Biochemist: What surface does this nanobody cover? Its target is a plasmid stabilization system protein from Actinomycetes.

Target: MNWHVSRSPHTIDAILGLPVEAQLALLDLIEALEVDPYAVSEPYGIDDKITRQASFGEHGLLVMLVNPLTSRITPLSFMWTG

Starting nanobody: QVQLQESGGGLVQAGGSLRLSCTTSGFPLSRLIGSWFRQAPGEEREFVGAIEGKGGSTYYADSVKGRFTISRDNAKNTFYLQMNSLKTEDTAVYYCAAVLDIFDYYYNPSLYAYWGQGTQVTVSS

Predicted structure:
């Protein structure tokens, strides 16, 4: 099954706001998410099976919605503390 | 920083061929979408074509499809525009551009973060 991480204008703008090293790490995470989001993520807060988080690089955290009915992943926020 | 440098422009007869090169540095070419745009005097910058970093899929403007080919050599961090069957309408400054290989919007120049300085191509009749 092929998952799709949404590339909305909001998502694109958020990614472009990150440092280059964060962007490279995020590209790696997006590839892994599109293979199997459950293998590389964990629940964000209470496990509702939908709201999940995943790290990217040493300093990055992605919070996202994972919808198994549509096989789509919707980024909600990106955080980079480095 | 990603840096781009075009080369290979010049004067060529209509019906002829020319190959442009764009050398990249500061980011792996395999992680970039590479594209070509062109601009004739008094015109807006026009999309010519693009090549994806992953998979190597190519896309072309209708005006050049079948005549122009984009390829790349990741080991040399260089992508190319092979221009065949050139017409006087192809006369323009050609720019290479690049963006991260996760964007779906190849045609809009405002989405490209990194640009070369341009190389002149002049096609004489």
């Amino acid at each position: 099954m092929n998952w799709h991480v949404s590339r909305s204008p909001h998502t694109i703008d958020a990614i472009l706001g990150l440092p280059v090293e964060a962007q490279l790490a995020l590209l790696d995470l997006i590839e892994a998410l599109e293979v199997d989001p459950y293998a590389v993520s964990e629940p964000y807060g209470i496990d509702d099976k939908i709201t999940r988080q995943a790290s990217f690089g040493e300093h990055g955290l992605l919070v996202m919605l994972v919808n198994p009915l549509t096989s789509r992943i919707t980024p909600l926020s990106f955080m980079w503390t480095g | 920083q990603v840096q781009l440098q075009e080369s290979g422009g010049g004067l060529v007869q209509a019906g002829g061929s020319l190959r442009l090169s764009c050398t990249t540095s500061g980011f792996p070419l395999s992680r970039l979408i590479g594209s070509w745009f062109r601009q004739a005097p008094g015109e807006e910058r026009e999309f010519v074509g693009a090549i994806e970093g992953k998979g190597g899929s190519t896309y072309y403007a209708d005006s050049v499809k079948g005549r122009f080919t984009i390829s790349r050599d990741n080991a040399k961090n260089t992508f190319y525009l092979q221009m065949n069957s050139l017409k006087t309408e192809d006369t323009a400054v050609y720019y290479c551009a690049a963006v991260l290989d996760i964007f779906d919007y190849y045609y809009n120049p405002s989405l490209y973060a990194y640009w070369g300085q341009g190389t002149q191509v002049t096609v004489s009749s």

Structural biologist: A mostly helical, hydrophobic patch with charged residues alongside. Numbering each chain sequentially, the binder's CDR1 lies against target V20, L24, L27, D28 and E31, CDR2 reaches target E31, and CDR3 meets target R7, I12, L27 and I30. The complexes are computed models, and every binding outcome is predicted from them rather than measured.

Biochemist: What do D101N, I102L and F103V do in CDR3?

Structural biologist: D101 has no stable partner, I102 touches target L27 and I30 and makes a backbone hydrogen bond to target R7, and F103 rests on target I12. Predicted binding is about the same, so the starting design remains the parent sequence, the best so far and the basis for new mutations. L102 adds packing against target R7 and I12, and V103 keeps I12, but binder L100 loses target L27. The gains and loss may cancel.

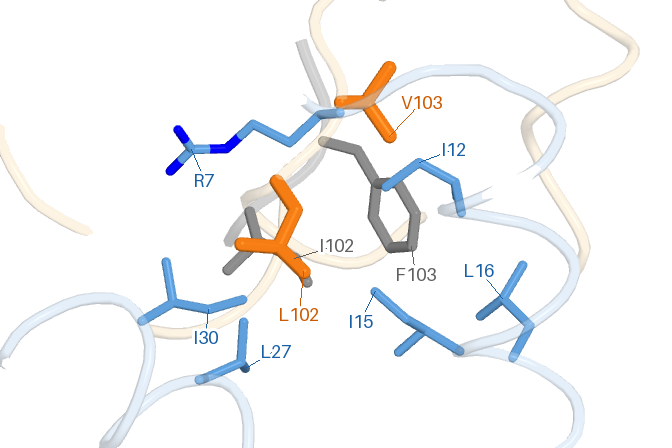
I102L and F103V near target R7, I12, L27 and I30, with old side chains gray, new ones orange and target residues blue. Throughout, dashed lines are the polar contacts of just the one model drawn; some don't hold up in repeat predictions, and the text doesn't count them.

Biochemist: What about F103W, enlarging the ring on target I12?

Structural biologist: The modelled interaction is essentially unchanged, and the mutation is not kept. W103 also reaches target P9, and binder I102 gains packing on target R7 and I12, but the extra contact apparently adds little.

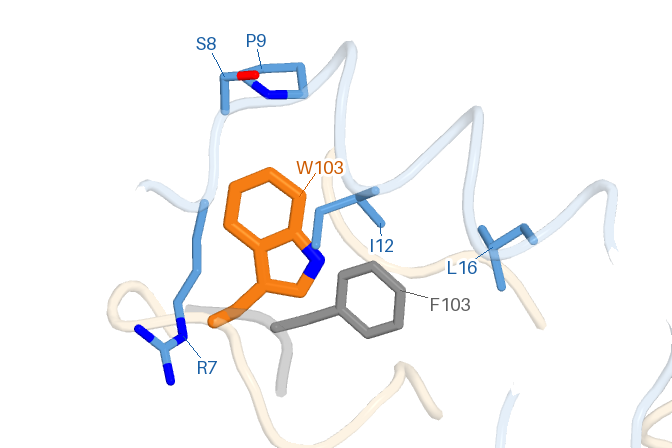
F103W beside target P9, I12 and L16.

Biochemist: And E52R, I102L and A113Q?

Structural biologist: E52 in CDR2 and A113 in CDR3 have no lasting contacts, while I102 meets target R7, L27 and I30. This design outperforms in silico and becomes the parent sequence. L102 now nestles among target I15, Q23, L26 and L27, Q113 touches target L16, and R52 sits near the like charge of target R7. Binder Y105 gains target P9, and binder K54 switches its salt bridge from target E31 to E34. Better burial of leucine may help, but I102L sits differently in the earlier combination, so no single mutation earns the credit.

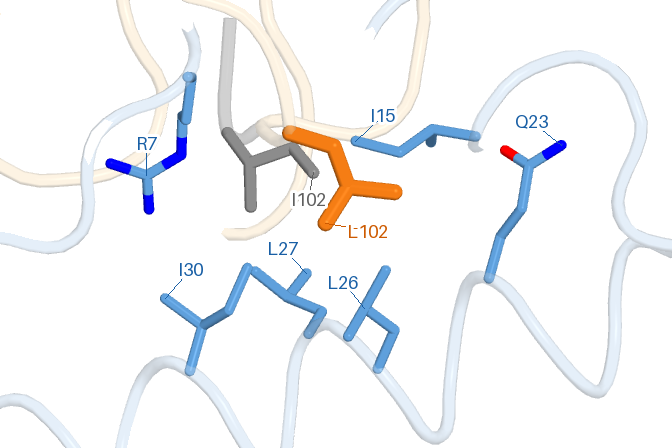
I102L among target I15, Q23, L26 and L27.

Biochemist: How do R52M, L102N and Y105R fare?

Structural biologist: R52 neighbours target R7, L102 fills that largely hydrophobic pocket, and Y105 covers target P9 and I12. The design is far less likely to bind, by the model, and is dropped. No reliable pose emerges, so new contacts are unknown. Polar groups replacing two packing side chains are a plausible cause.

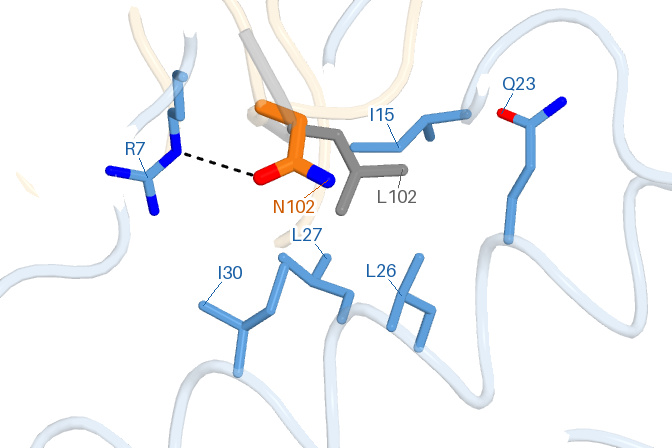
L102N with target I15, Q23, L26 and L27.

Biochemist: What happens with D101G, D104R and Y105F?

Structural biologist: D101 grazes target R7 and L27, D104 lies against target R7, and Y105 against target P9 and I12. The modelled interaction gets much weaker, with no dependable placement, and the parent sequence stays. Arginine might repel target R7, and glycine might loosen the loop.

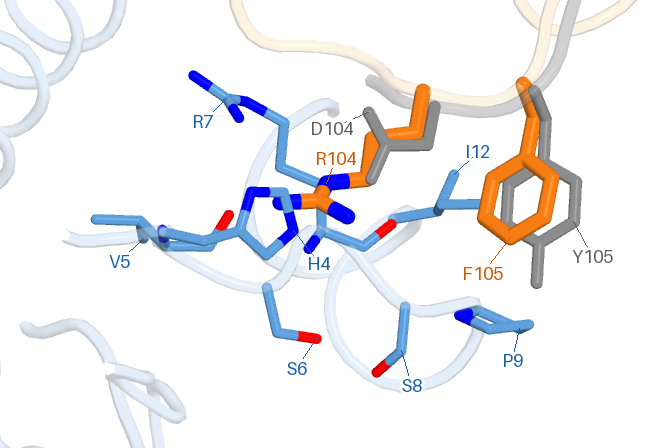
D104R and Y105F near target R7, P9 and I12, with the variant laid onto the parent sequence's pose.

Biochemist: Suppose L102A alone trims the side chain touching target I15, Q23, L26 and L27?

Structural biologist: That is predicted to impair binding severely, so leucine stays. The model cannot settle on a complex. Alanine is still nonpolar, which suggests that the pocket needs enough side chain to fill it.

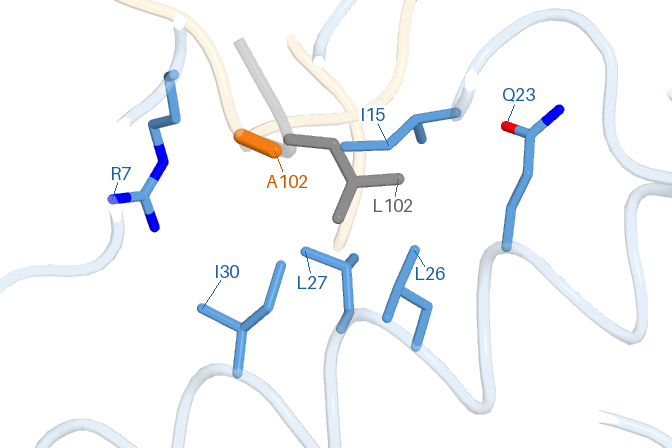
L102A amid target I15, Q23, L26 and L27.

Biochemist: What of F103A, Y105V and Y107D?

Structural biologist: F103 now spans target I12, I15 and L16, Y105 covers target P9 and I12, and Y107 has no regular partner. The design underperforms in silico and is set aside. A103 only brushes target I12, while V105 and D107 make no consistent contact. Shrinking both rings probably gives up too much hydrophobic packing.

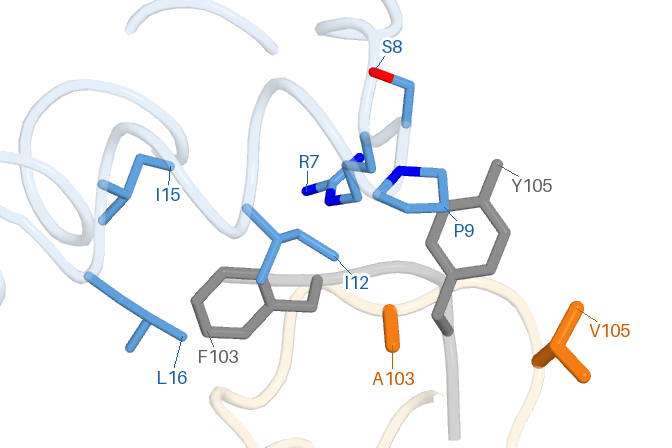
F103A and Y105V facing target P9, I12, I15 and L16.

Biochemist: And R52K, K54L and L102D?

Structural biologist: R52 is near target R7, K54 pairs with target E34, and L102 occupies the pocket. Predicted binding falls sharply, and none is kept. There is no trustworthy pose to inspect, but burying a carboxylate among hydrophobic residues should be costly, and removing the lysine's charge could contribute.

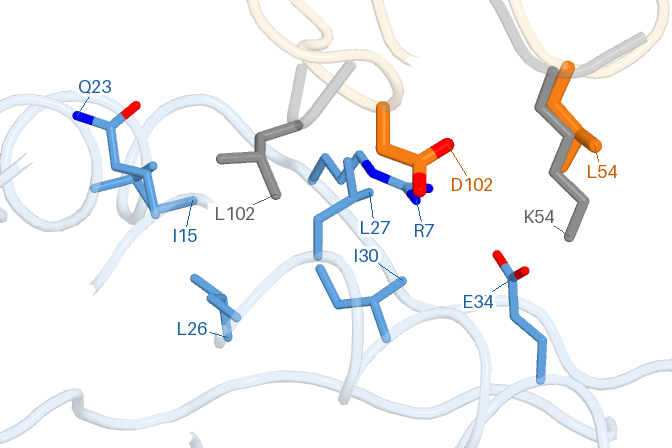
L102D and K54L near target I15, L26, L27 and E34, with the variant superimposed on the parent sequence's pose.

Biochemist: Does Y105F alone matter, given that tyrosine's contact with target P9 and I12?

Structural biologist: It performs about equally in silico, so the parent sequence keeps tyrosine. F105 holds both contacts and adds target S8, suggesting that the ring does the work and the hydroxyl is dispensable.

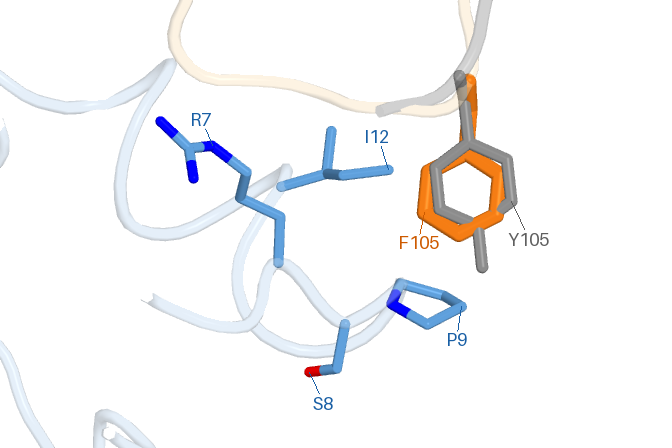
Y105F beside target S8, P9 and I12.

Biochemist: What about D101N alone, where aspartate only skims target R7 and L27?

Structural biologist: The modelled interaction gets stronger, and D101N joins the parent sequence. N101 makes a backbone hydrogen bond to target R7, although binder L111 loses its packing on target I12. A neutral amide may be easier than a charge to accommodate at the interface. The earlier combination containing D101N shows no gain, so context seems to matter.

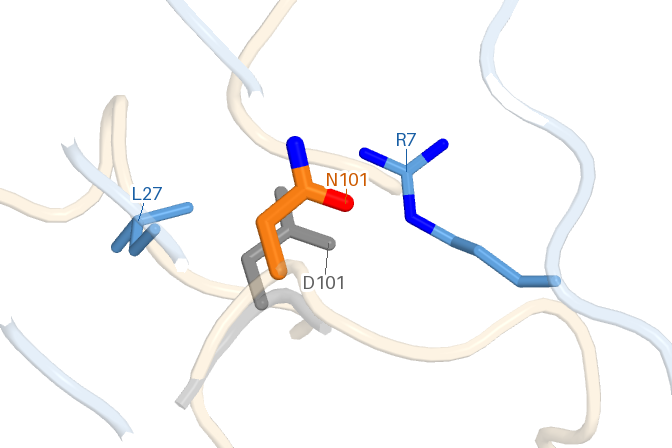
D101N near target R7 and L27.

Biochemist: How about P28S, G55T and F103V?

Structural biologist: P28 in CDR1 and G55 in CDR2 have no persistent contacts, while F103 touches target I12, I15 and L16. By the model, binding is about as likely as before, and the parent sequence stands. S28 and T55 remain unengaged, and V103 retains target I12 and L16, which apparently suffices.

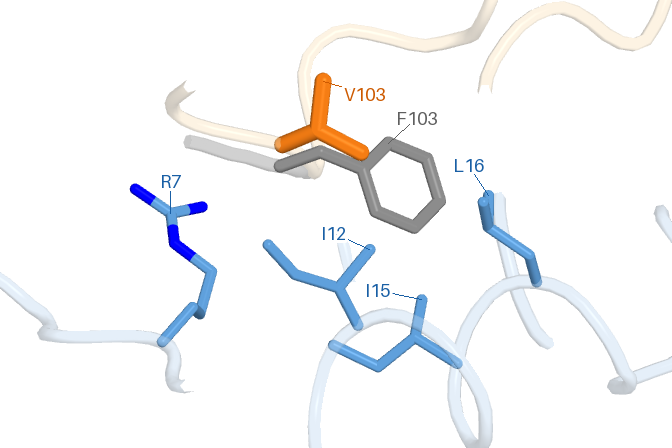
F103V against target I12, I15 and L16.

Biochemist: And F103V with Y107D and N108D?

Structural biologist: F103 has those same partners, and neither Y107 nor N108, further along CDR3, holds the target. This design is predicted to improve binding and becomes the parent sequence. V103 touches target I12 and L16, while the aspartates find no partner. Binder R52 no longer crowds target R7, but the binder's K54 salt bridge and N101 hydrogen bond disappear too. The contacts do not clearly explain the gain.

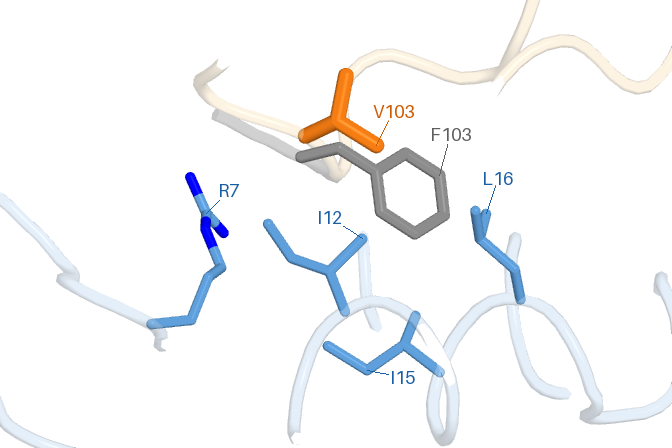
F103V with target R7, I12, I15 and L16.

Biochemist: What do R31H, N101R and Y105H do?

Structural biologist: R31 in CDR1 lies on target L27 and forms salt bridges with target D28 and E31. N101 grazes target L27, and Y105 covers target P9 and I12. The design underperforms badly in silico and is discarded. H31 keeps only target L27, R101 gains packing there and a salt bridge to target E31, and H105 scarcely reaches target I12, which binder V103 loses. The new ion pair seemingly cannot repay those losses.

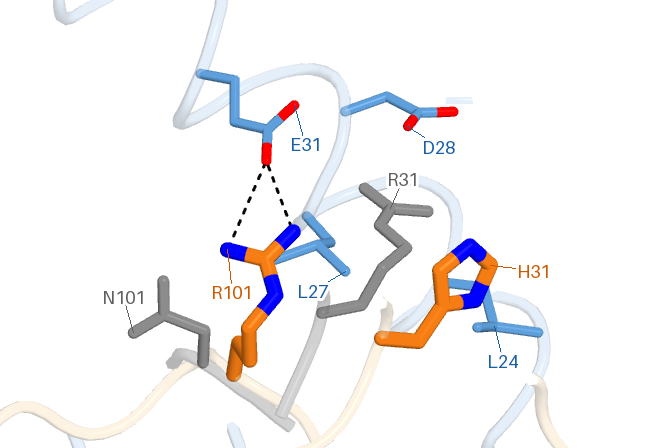
R31H and N101R near target L27, D28 and E31.

Biochemist: What if R31G alone removes the side chain meeting target L27, D28 and E31?

Structural biologist: Binding becomes far less likely, by the model, with no convincing pose, so arginine stays. Its salt bridges and packing probably anchor CDR1, though glycine's flexibility could also hurt.

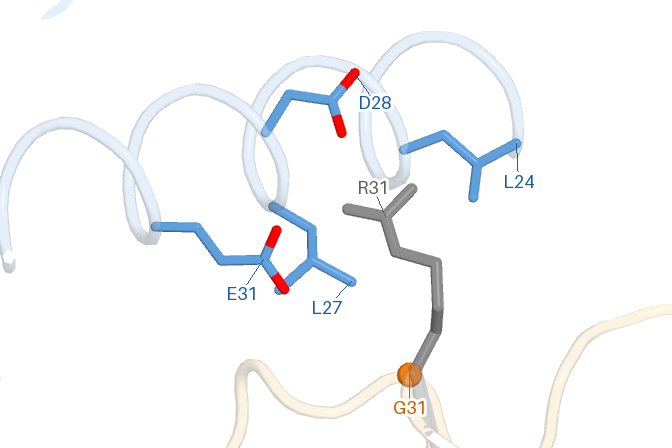
R31G by target L27, D28 and E31, with the variant placed on the parent sequence's pose.

Biochemist: And R31S, L102F and L111D?

Structural biologist: R31 bridges to the target's acidic pair, L102 sits in the pocket, and L111 in CDR3 lightly touches target I12 and L16. The modelled interaction gets far weaker, and the parent sequence is retained. The placement is too uncertain to assign contacts. Lost salt bridges, a crowded pocket and a charge beside hydrophobic surface could each contribute.

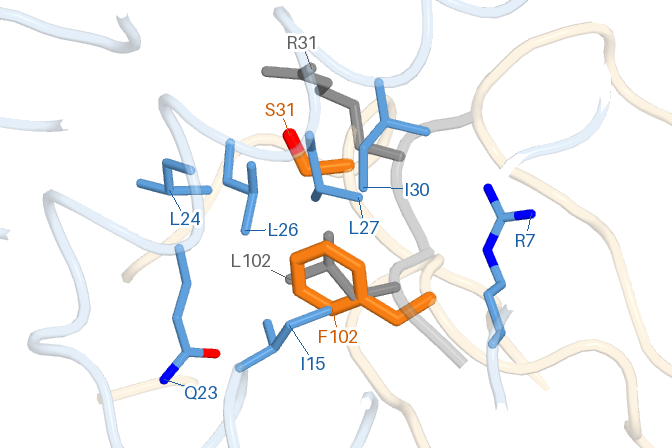
L102F and R31S around target I15, Q23, L24 and L27.

Biochemist: How does L102Y alone fare, replacing the leucine among target I15, Q23, L26 and L27?

Structural biologist: It is predicted to impair binding greatly and is not adopted. No well-defined complex results. Tyrosine is probably too long and rigid for this pocket, and its hydroxyl may be hard to bury.

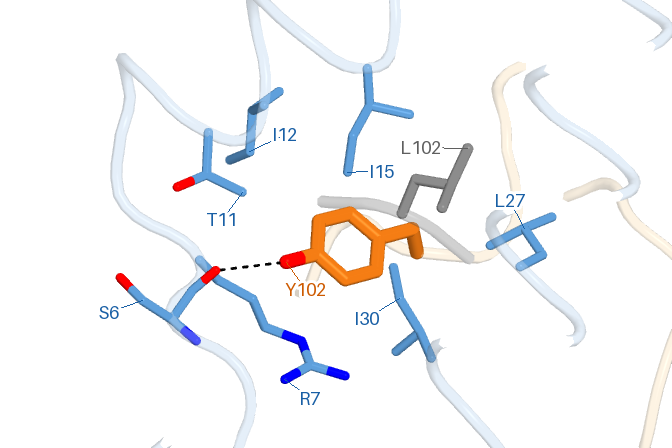
L102Y near target R7, I12, I15 and L27.

Biochemist: What about F27V, R31N and Y105F?

Structural biologist: F27 in CDR1 touches target L24, R31 meets target L27, D28 and E31, and Y105 covers target P9 and I12. This design underperforms the parent sequence in silico and is not kept. V27 retains target L24, N31 rests on target L24 and L27 without salt bridges, and F105 holds only target I12. Since Y105F alone is neutral in an earlier background, the missing positive charge is the likeliest cause.

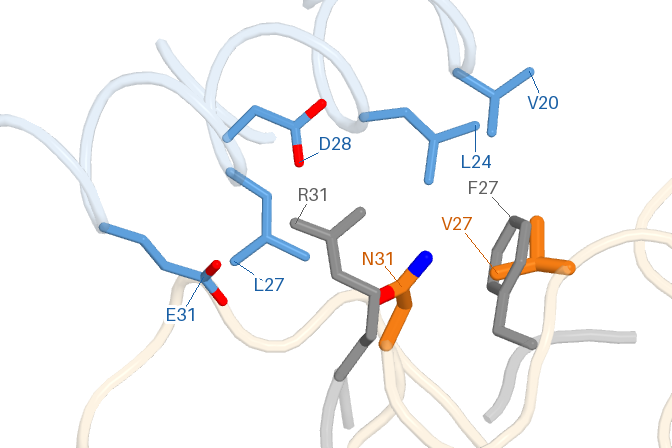
R31N and F27V facing target L24, L27, D28 and E31.

Biochemist: Which design is best overall?

Structural biologist: The one carrying E52R, D101N, I102L, F103V, Y107D, N108D and A113Q. It far outperforms the start in silico, with moderate confidence in its predicted interface.

Its sequence: QVQLQESGGGLVQAGGSLRLSCTTSGFPLSRLIGSWFRQAPGEEREFVGAIRGKGGSTYYADSVKGRFTISRDNAKNTFYLQMNSLKTEDTAVYYCAAVLNLVDYYDDPSLYQYWGQGTQVTVSS

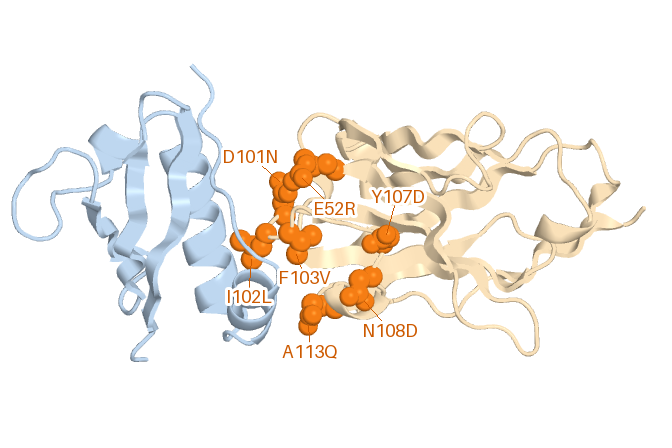
The whole final complex, with the target pale blue, the binder pale orange and side chains that differ from the start as orange spheres.

Biochemist: So what does this target want from a binder?

Structural biologist: The predictions favor hydrophobic packing flanked by salt bridges. On the binder, that means leucine at 102 for the pocket of target I15, Q23, L26 and L27, and arginine at 31 for target D28 and E31. Tyrosine or phenylalanine at 105 suits target P9 and I12, and valine at 103 is enough for target I12 and L16. Binder F27 and L100 cover target L24, and asparagine is preferred to aspartate at 101. The predictions argue against tiny, polar, charged or aromatic side chains at 102, against losing the arginine at 31, and against shrinking 103 and 105 together.